# Recognition of an HK97 gp10 Family Phage Protein by a Nanobody

The target is an HK97 gp10 family phage protein from Streptomycetaceae, possibly a single domain of it. Residues are numbered sequentially along each chain shown.

Target sequence: MSVVIVGLQELVASFEQAPVRLRVFAAKSVEVTARRVRDEARQRISGHRYLPRYPQSITYDVKPTATGVEAEIGPDKDRPQGPLGNIVEFGTSKNAPLPHLGPALDAAEPDAEHGITIAVQDALL

Starting nanobody: QVQLQESGGGLVQAGGSLRLSCAASGQTFGIDQMGWFRQAPGKEREFVALIRRGGIIKYYADSVQGRFTISRDNAETTVYLQMNSLKPEDTAVYYCAALGRGRPLRPEGVSYWGQGTQVTVSS

A model of the two together, with the target as the first chain:
């Protein structure tokens, strides 16, 4: 597993036709969360001797969906050491895990859920 | 104490779509994550997709990213896997799984399994 999705999946029946204010606020709220998760994950995995370039492989992309907006967060396989992500996070029979994406999400999840909810409520007023 | 029941499997041509469902019953208190694993003949059971309680956070295996979408109903007792652009290599028994947070996304981390539903993708 090398991709984590954070987002609002069933925000409206048609996100493309939603009010501009709602679309902008929802997308920004998801991006702020994704950036925080990326940065926390990078920090958690920084400083490991054999993974000097892996932290910077962790990126995010924000994209609209039919009914909302999401961000994909995780190591980018096109960046140095990015393909190691699943092995780093979860380990193997020969290597202990070095969790970083999971704990970053756990730490961010309560604030993300609350912040996204507030952003949606503000956009509808 | 938790029973998981899959449905929606079947035979489909390559490029086709299927939607799997998994209904959870019993004492679902404390189930923070639900999702899907799959097992092809002669291979190890592997992670496919997972969704956390609240629906905001999803995980996908690289092999299915962009083609499969996991979702859940508002009551959080049923989880769905929408499988698009199916390939012959997606042929497997798909198992619904329930697990707590921080558990590895490997078979050893799963607390409850469904009985499995067969998905066969013909070329």
């Amino acid at each position: 597993m090398s991709v984590v999705i954070v987002g609002l999946q069933e925000l409206v029946a048609s996100f493309e036709q939603a009010p501009v204010r709602l679309r902008v606020f929802a997308a920004k709220s998801v991006e702020v969360t994704a950036r925080r998760v990326r940065d926390e994950a990078r920090q958690r995995i920084s400083g490991h001797r054999y993974l000097p370039r892996y932290p910077q492989s962790i990126t995010y992309d924000v994209k609209p969906t039919a009914t909302g907006v999401e961000a994909e967060i995780g190591p980018d396989k096109d960046r140095p050491q990015g393909p190691l992500g699943n092995i780093v996070e979860f380990g193997t029979s020969k290597n202990a895990p070095l969790p970083h994406l999971g704990p970053a999400l756990d730490a961010a999840e309560p604030d993300a859920e609350h912040g996204i909810t507030i952003a949606v409520q503000d956009a509808l007023l | 104490q938790v029973q998981l029941q899959e449905s929606g499997g079947g035979l489909v041509q390559a490029g086709g779509s299927l939607r799997l469902s998994c209904a959870a019953s019993g004492q679902t208190f404390g189930i923070d994550q639900m999702g899907w694993f799959r097992q092809a003949p002669g291979k190890e059971r592997e992670f496919v997709a997972l969704i956390r309680r609240g629906g905001i956070i999803k995980y996908y295996a690289d092999s299915v990213q962009g083609r499969f979408t996991i979702s859940r109903d508002n009551a959080e007792t049923t989880v769905y896997l929408q499988m698009n652009s199916l390939k012959p290599e997606d042929t497997a028994v798909y198992y619904c799984a329930a697990l707590g947070r921080g558990r590895p996304l490997r078979p050893e981390g799963v607390s409850y399994w469904g009985q499995g539903t067969q998905v066969t993708v013909s070329s």

Both the structures and the verdicts on binding described here were computed by prediction; none was measured in the laboratory.

## Step 1: Arginine in place of Tyr59

The first mutation put arginine in place of Tyr59, in CDR2 of the nanobody. The starting design had no reliable predicted placement on the target, so no contacts could be assigned to the tyrosine.

By the model, the mutant was about as likely to bind as its parent, and the starting design remained the current lead. The arginine version had no trustworthy placement either. With neither complex defined, the contacts cannot say what a positive charge does here.

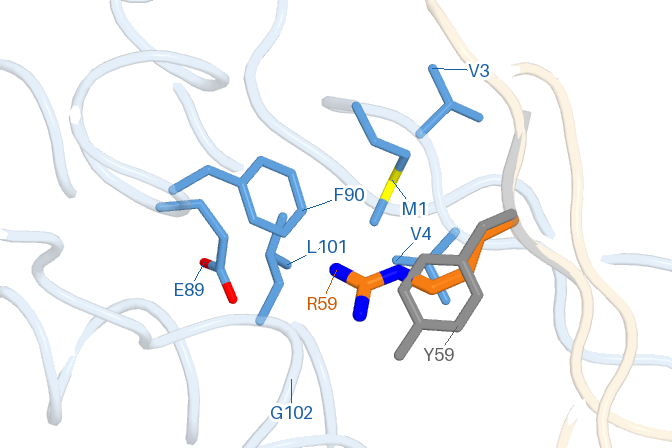
Arginine (orange) in place of the nanobody's Tyr59 (gray), with target residues Met1, Val3, Val4, Glu89, Phe90, Leu101 and Gly102 in blue. In every panel, a dashed line is a polar contact in that particular model; the discussion ignores those that don't recur across predictions.

## Step 2: Tyrosine in place of Lys58

Next came tyrosine in place of Lys58, the neighboring CDR2 position. The lysine, too, belonged to a complex without a dependable placement, so its contacts were unknown.

The mutant was expected to be a stronger binder, and it became the current lead. A defined interface now appeared. Tyr58 paired backbone to backbone with the target's Ile5, packed against Ile5, Gly7 and Gln9, and hydrogen-bonded to Glu70. A plausible reason is that tyrosine combines an aromatic surface for packing with a hydroxyl that can hydrogen-bond to an acidic residue.

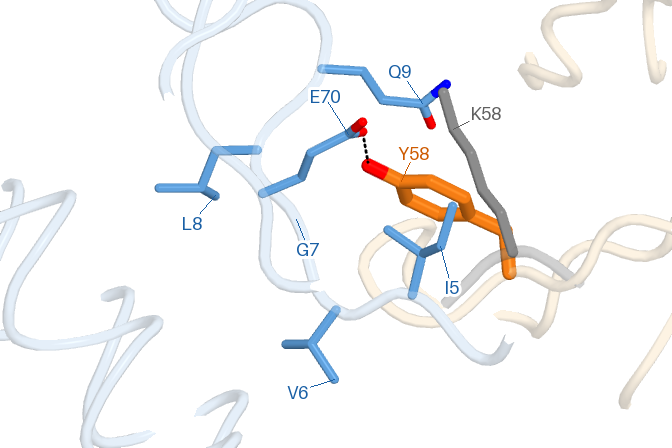
Tyrosine in place of the nanobody's Lys58, shown with target residues Ile5, Val6, Gly7, Leu8, Gln9 and Glu70.

## Step 3: Arginine in place of Gln33

This mutation moved to CDR1, setting arginine in place of Gln33. In the current lead, the glutamine made no lasting contact with the target.

Predicted affinity was much lower, and the lead was kept. The mutant's placement on the target was no longer reliable. Because Gln33 had no contact to lose, the interface does not explain the size of the drop; the greater bulk and charge of arginine may have been poorly tolerated.

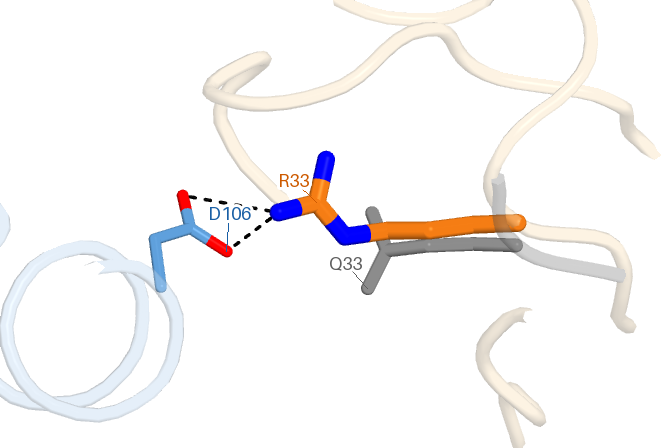
Arginine in place of the nanobody's Gln33, with target residue Asp106 nearby.

## Step 4: Phenylalanine in place of Ile51

Phenylalanine in place of Ile51 tested a larger hydrophobic side chain in CDR2. The isoleucine made only marginal contact with the target's Gln9.

The mutant scored far below the current lead, which stayed unchanged. No dependable complex was predicted, so phenylalanine's own contacts are unknown. So slight a contact with Gln9 cannot account for the loss. Perhaps the larger aromatic ring did not fit where isoleucine had been.

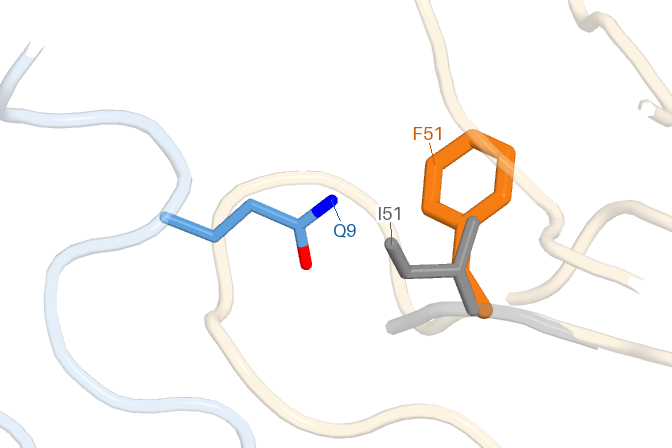
Phenylalanine in place of the nanobody's Ile51, with target residue Gln9.

## Step 5: Glutamine in place of Arg52

The next mutation was glutamine in place of Arg52 in CDR2. This arginine formed salt bridges with Asp106 and Glu109, two acidic residues on a helix of the target.

The change was predicted to diminish binding severely, and the current lead stood. The model no longer placed the complex with confidence. Glutamine is polar but uncharged, so it cannot replace a salt bridge; losing that attraction is the likely reason.

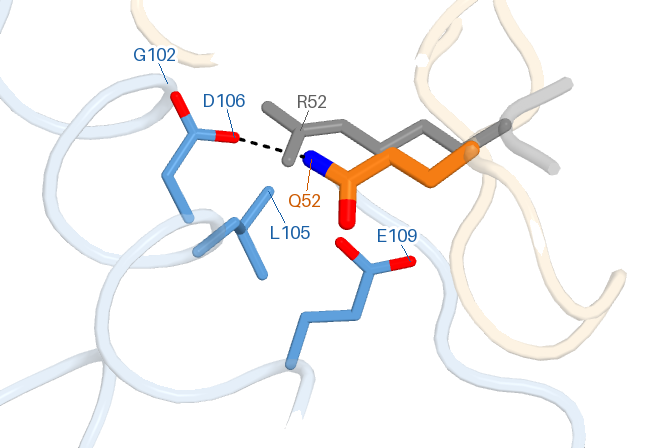
Glutamine in place of the nanobody's Arg52, shown with target residues Gly102, Leu105, Asp106 and Glu109.

## Step 6: Leucine in place of Tyr58

Leucine in place of Tyr58 revisited the residue introduced in the second step. The tyrosine paired through its backbone with Ile5, packed on Ile5, Gly7 and Gln9, and hydrogen-bonded to Glu70.

By the model, the leucine mutant was much less likely to bind, so Tyr58 was retained in the lead. The predicted placement was lost. Leucine is hydrophobic but has neither an aromatic ring nor a hydroxyl, which probably left it unable to replace what tyrosine offered beside Glu70.

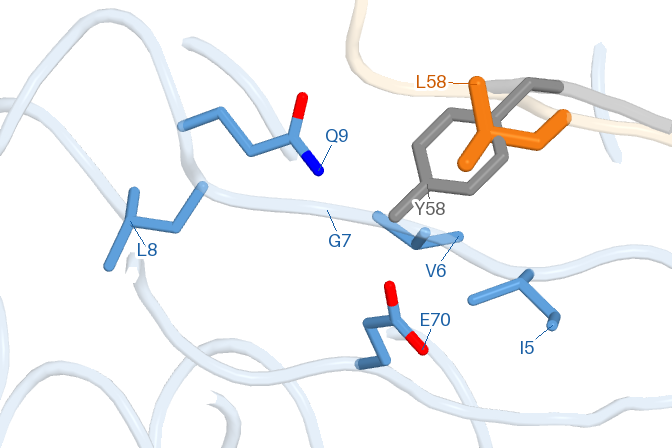
Leucine in place of the nanobody's Tyr58, with target residues Ile5, Val6, Gly7, Leu8, Gln9 and Glu70.

## Step 7: Histidine in place of Ile57

Here histidine took the place of Ile57, also in CDR2. The isoleucine packed against the target's Leu105 and Glu109, on the same helix that Arg52 engaged.

Histidine was expected to make a far weaker binder, and the current lead was unaltered. No reliable set of new contacts emerged. Histidine is more polar than isoleucine and shaped differently, so it was probably a poorer partner for Leu105.

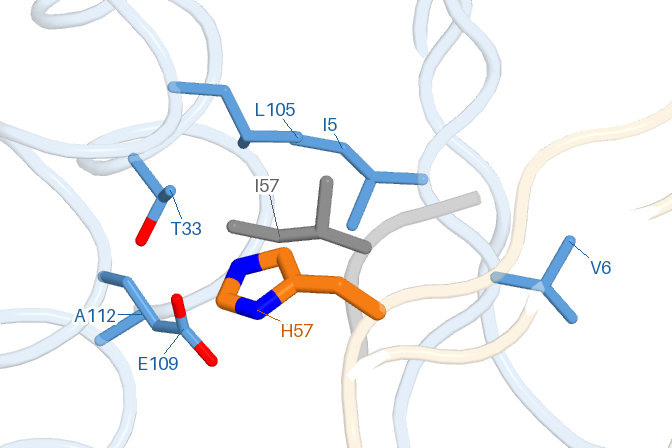
Histidine in place of the nanobody's Ile57, shown with target residues Ile5, Val6, Thr33, Leu105, Glu109 and Ala112.

## Step 8: Threonine in place of Arg101

Attention then passed to CDR3, with threonine in place of Arg101. The arginine formed a salt bridge with the target's Glu109.

Predicted affinity fell steeply, leaving the lead as it was. The model gave no dependable placement for the mutant. Threonine is short and uncharged, so the loss of a charge partner for the acidic helix is the likely cause.

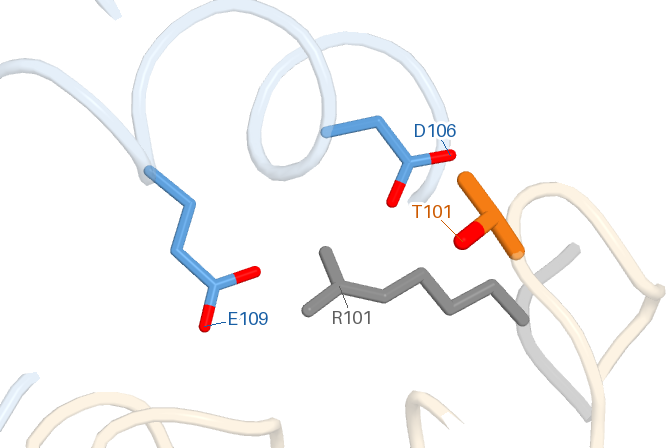
Threonine in place of the nanobody's Arg101, with target residues Asp106 and Glu109.

## Step 9: Arginine in place of Tyr58

Position 58 was tested again, this time with arginine in place of Tyr58. At stake were the same backbone pairing with Ile5, the packing on Ile5, Gly7 and Gln9, and the hydrogen bond to Glu70.

The mutant scored below the current lead, a plain loss, and was not carried forward. Here the complex remained defined, but its contacts had shifted. Arg58 paired through its backbone with Val4 instead of Ile5, packed on Val6 and hydrogen-bonded to Gln9. Ile56 exchanged its backbone bond with Gly7 for one with Val6 and lost its packing on Ala112. Tyr59 moved from Val4 to Val3, and Tyr60 gained a backbone bond with Ser2. The new contacts were apparently a poorer bargain, perhaps because arginine lacks tyrosine's aromatic ring.

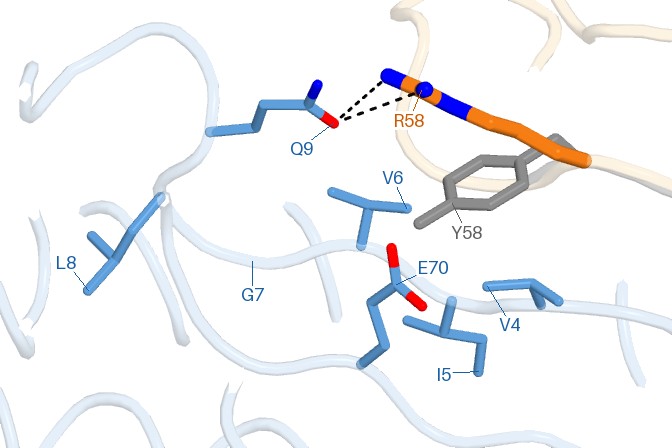
Arginine in place of the nanobody's Tyr58, with target residues Val4, Ile5, Val6, Gly7, Leu8, Gln9 and Glu70.

## Step 10: Valine in place of Gly102

Valine in place of Gly102 added a side chain to CDR3, next to Arg101. The glycine itself had no stable contact with the target.

This was predicted to diminish binding drastically, and the lead held. The complex lost its reliable placement. No contact of Gly102 explains the result, but glycine is unusually flexible and valine is not, so the loop may have been unable to keep its shape.

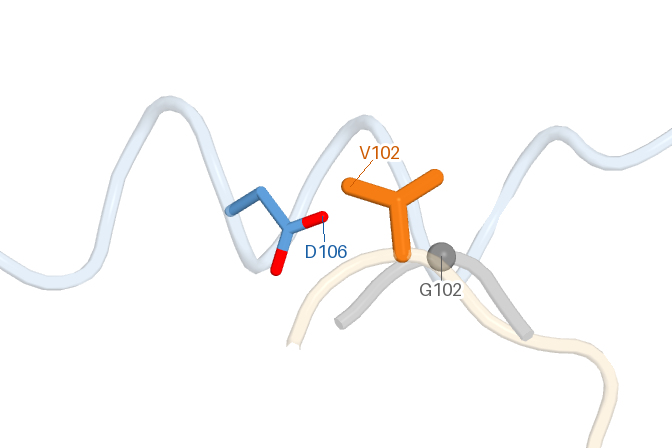
Valine in place of the nanobody's Gly102, with target residue Asp106.

## Step 11: Leucine in place of Ile57

Leucine in place of Ile57 was a much gentler change than the earlier histidine, keeping the side chain hydrophobic and equal in size. Ile57 still packed on Leu105 and Glu109.

Even so, the model rated the mutant much less likely to bind, and isoleucine stayed in the lead. No trustworthy placement remained. Since leucine differs from isoleucine mainly in where it branches, the shape of the side chain, and not just its greasiness, seems to matter here.

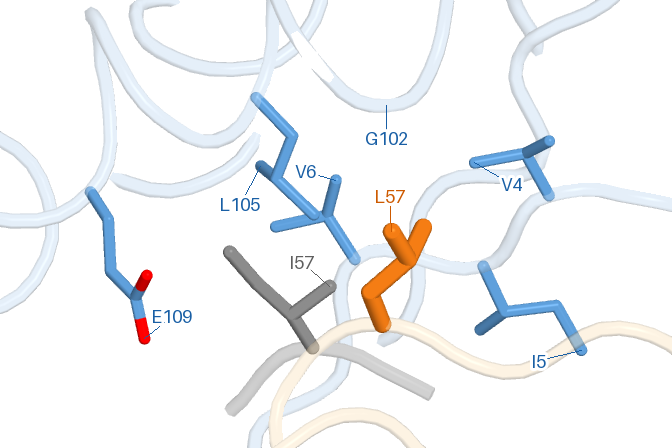
Leucine in place of the nanobody's Ile57, shown with target residues Val4, Ile5, Val6, Gly102, Leu105 and Glu109.

## Step 12: Serine in place of Gly54

Back in CDR2, serine replaced Gly54. The glycine sat at the margin of the interface, with only fleeting contact to the target's Glu113.

The serine mutant was expected to be a stronger binder and became the current lead, now carrying both Tyr58 and Ser54. Ser54 hydrogen-bonded to Glu109 and packed against it. The small hydroxyl probably supplied a polar partner for this acidic residue that glycine, without a side chain, could not.

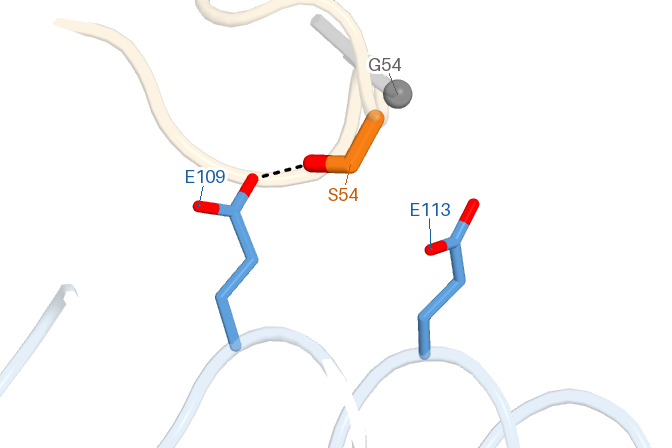
Serine in place of the nanobody's Gly54, with target residues Glu109 and Glu113.

## Step 13: Lysine in place of Arg106

In CDR3, lysine was placed in place of Arg106, exchanging one positively charged side chain for another. In the current lead, the arginine had no stable contact with the target.

Predicted affinity was essentially unchanged, and the lead kept its arginine. Lysine made no stable contact either. With the charge preserved and no contact to lose or gain, a neutral result is unsurprising.

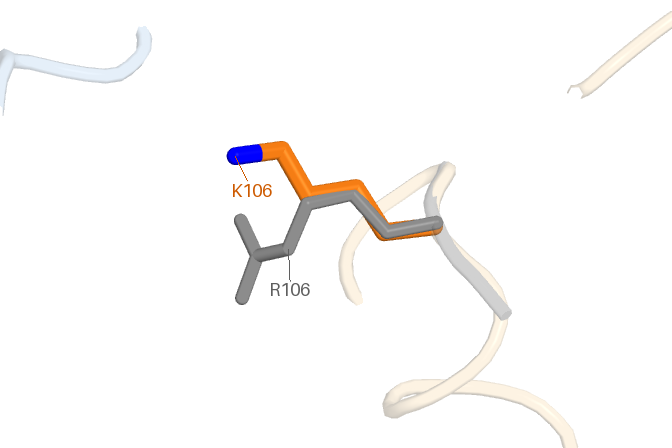
Lysine in place of the nanobody's Arg106, with no target residue close enough to be drawn.

## Step 14: Histidine in place of Ser54

Histidine in place of Ser54 tested a larger polar group at the recently changed CDR2 position. The serine hydrogen-bonded to Glu109 and packed on it.

The mutant scored far below the current lead, so Ser54 was kept. Its complex was not placed reliably. Histidine can also hydrogen-bond, so polarity alone does not explain the failure; its much larger ring may not have fitted where serine did.

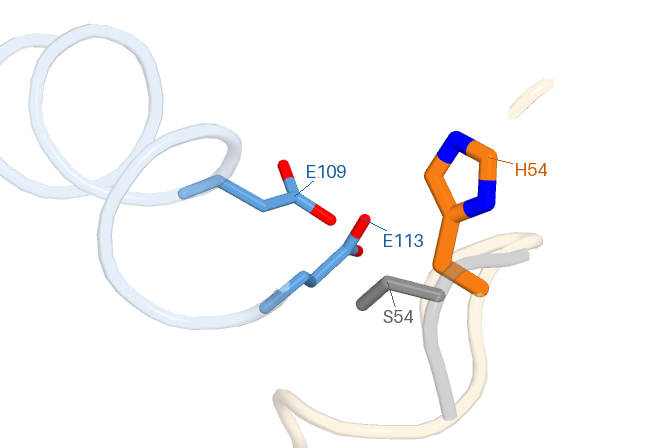
Histidine in place of the nanobody's Ser54, with target residues Glu109 and Glu113.

## Step 15: Proline in place of Leu105

The mutation here was proline in place of Leu105 in CDR3. The leucine packed on Met1, at the start of the target chain.

The change was predicted to boost binding, and the proline mutant became the current lead. Pro105 kept the packing on Met1 and added Phe90. Its neighbor Arg106 also came into play, packing on Phe90 and using its side chain to hydrogen-bond to the backbone of Phe90 and Gly91. Proline's rigidity may have favored a loop shape that brought both residues to this surface.

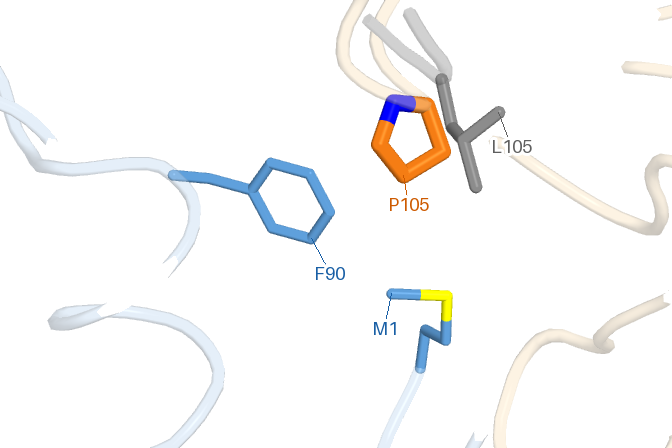
Proline in place of the nanobody's Leu105, with target residues Met1 and Phe90.

## The final design

The best design overall was this last lead, which combined tyrosine at 58, serine at 54 and proline at 105. It was predicted to be a far stronger binder than the starting nanobody, though confidence in its modelled interface was only moderate.

Final nanobody: QVQLQESGGGLVQAGGSLRLSCAASGQTFGIDQMGWFRQAPGKEREFVALIRRSGIIYYYADSVQGRFTISRDNAETTVYLQMNSLKPEDTAVYYCAALGRGRPPRPEGVSYWGQGTQVTVSS

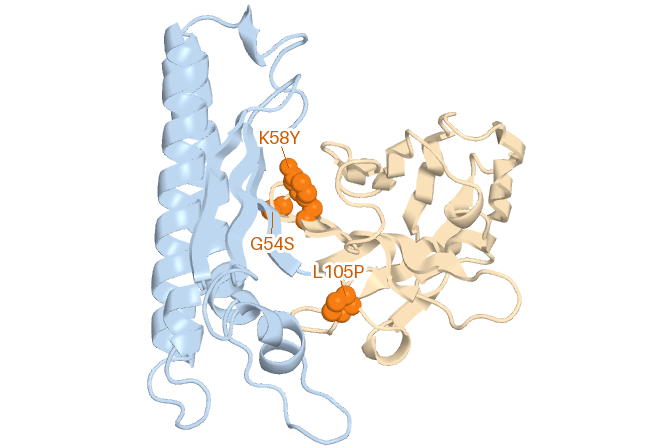
The complete final complex, with the target in pale blue, the nanobody in pale orange and the side chains changed from the start as orange spheres.

## What this target wants from a binder

The modelled site has three parts: an exposed strand near the start of the target, an acidic helix, and a small hydrophobic patch formed by Met1 and Phe90.

Along the strand, the predictions favored tyrosine at position 58, where it packed and also reached Glu70. Leucine and arginine both fared worse, so neither greasiness nor positive charge alone was enough. Ile56 supported this region through its backbone bond with Gly7.

Against the helix, the predictions favored arginine at 52 and 101. In the final model, Arg52 bridged Asp106 and Glu109, while Arg101 bridged Asp106. The neutral replacements tested at these positions were costly. Between these charges, Ile57 packed on Leu105 and Glu109, and neither histidine nor leucine could stand in for it. Position 54 favored a small polar side chain: serine improved on glycine, whereas histidine failed.

At the hydrophobic patch, proline at 105 was favored over leucine. Arg106 contributed contacts only in the proline design, and lysine was tested there before those contacts existed, so whether lysine would still serve is open. The trial at Tyr59 likewise preceded any defined interface and says little about its present role on Met1 and Val4.

The predictions also advise caution away from the main contacts. Arginine at 33, phenylalanine at 51 and valine at 102 were all strongly disfavored, although the residues they replaced touched the target little or not at all. The contacts do not reveal why, but quiet positions should not be assumed to be free ones.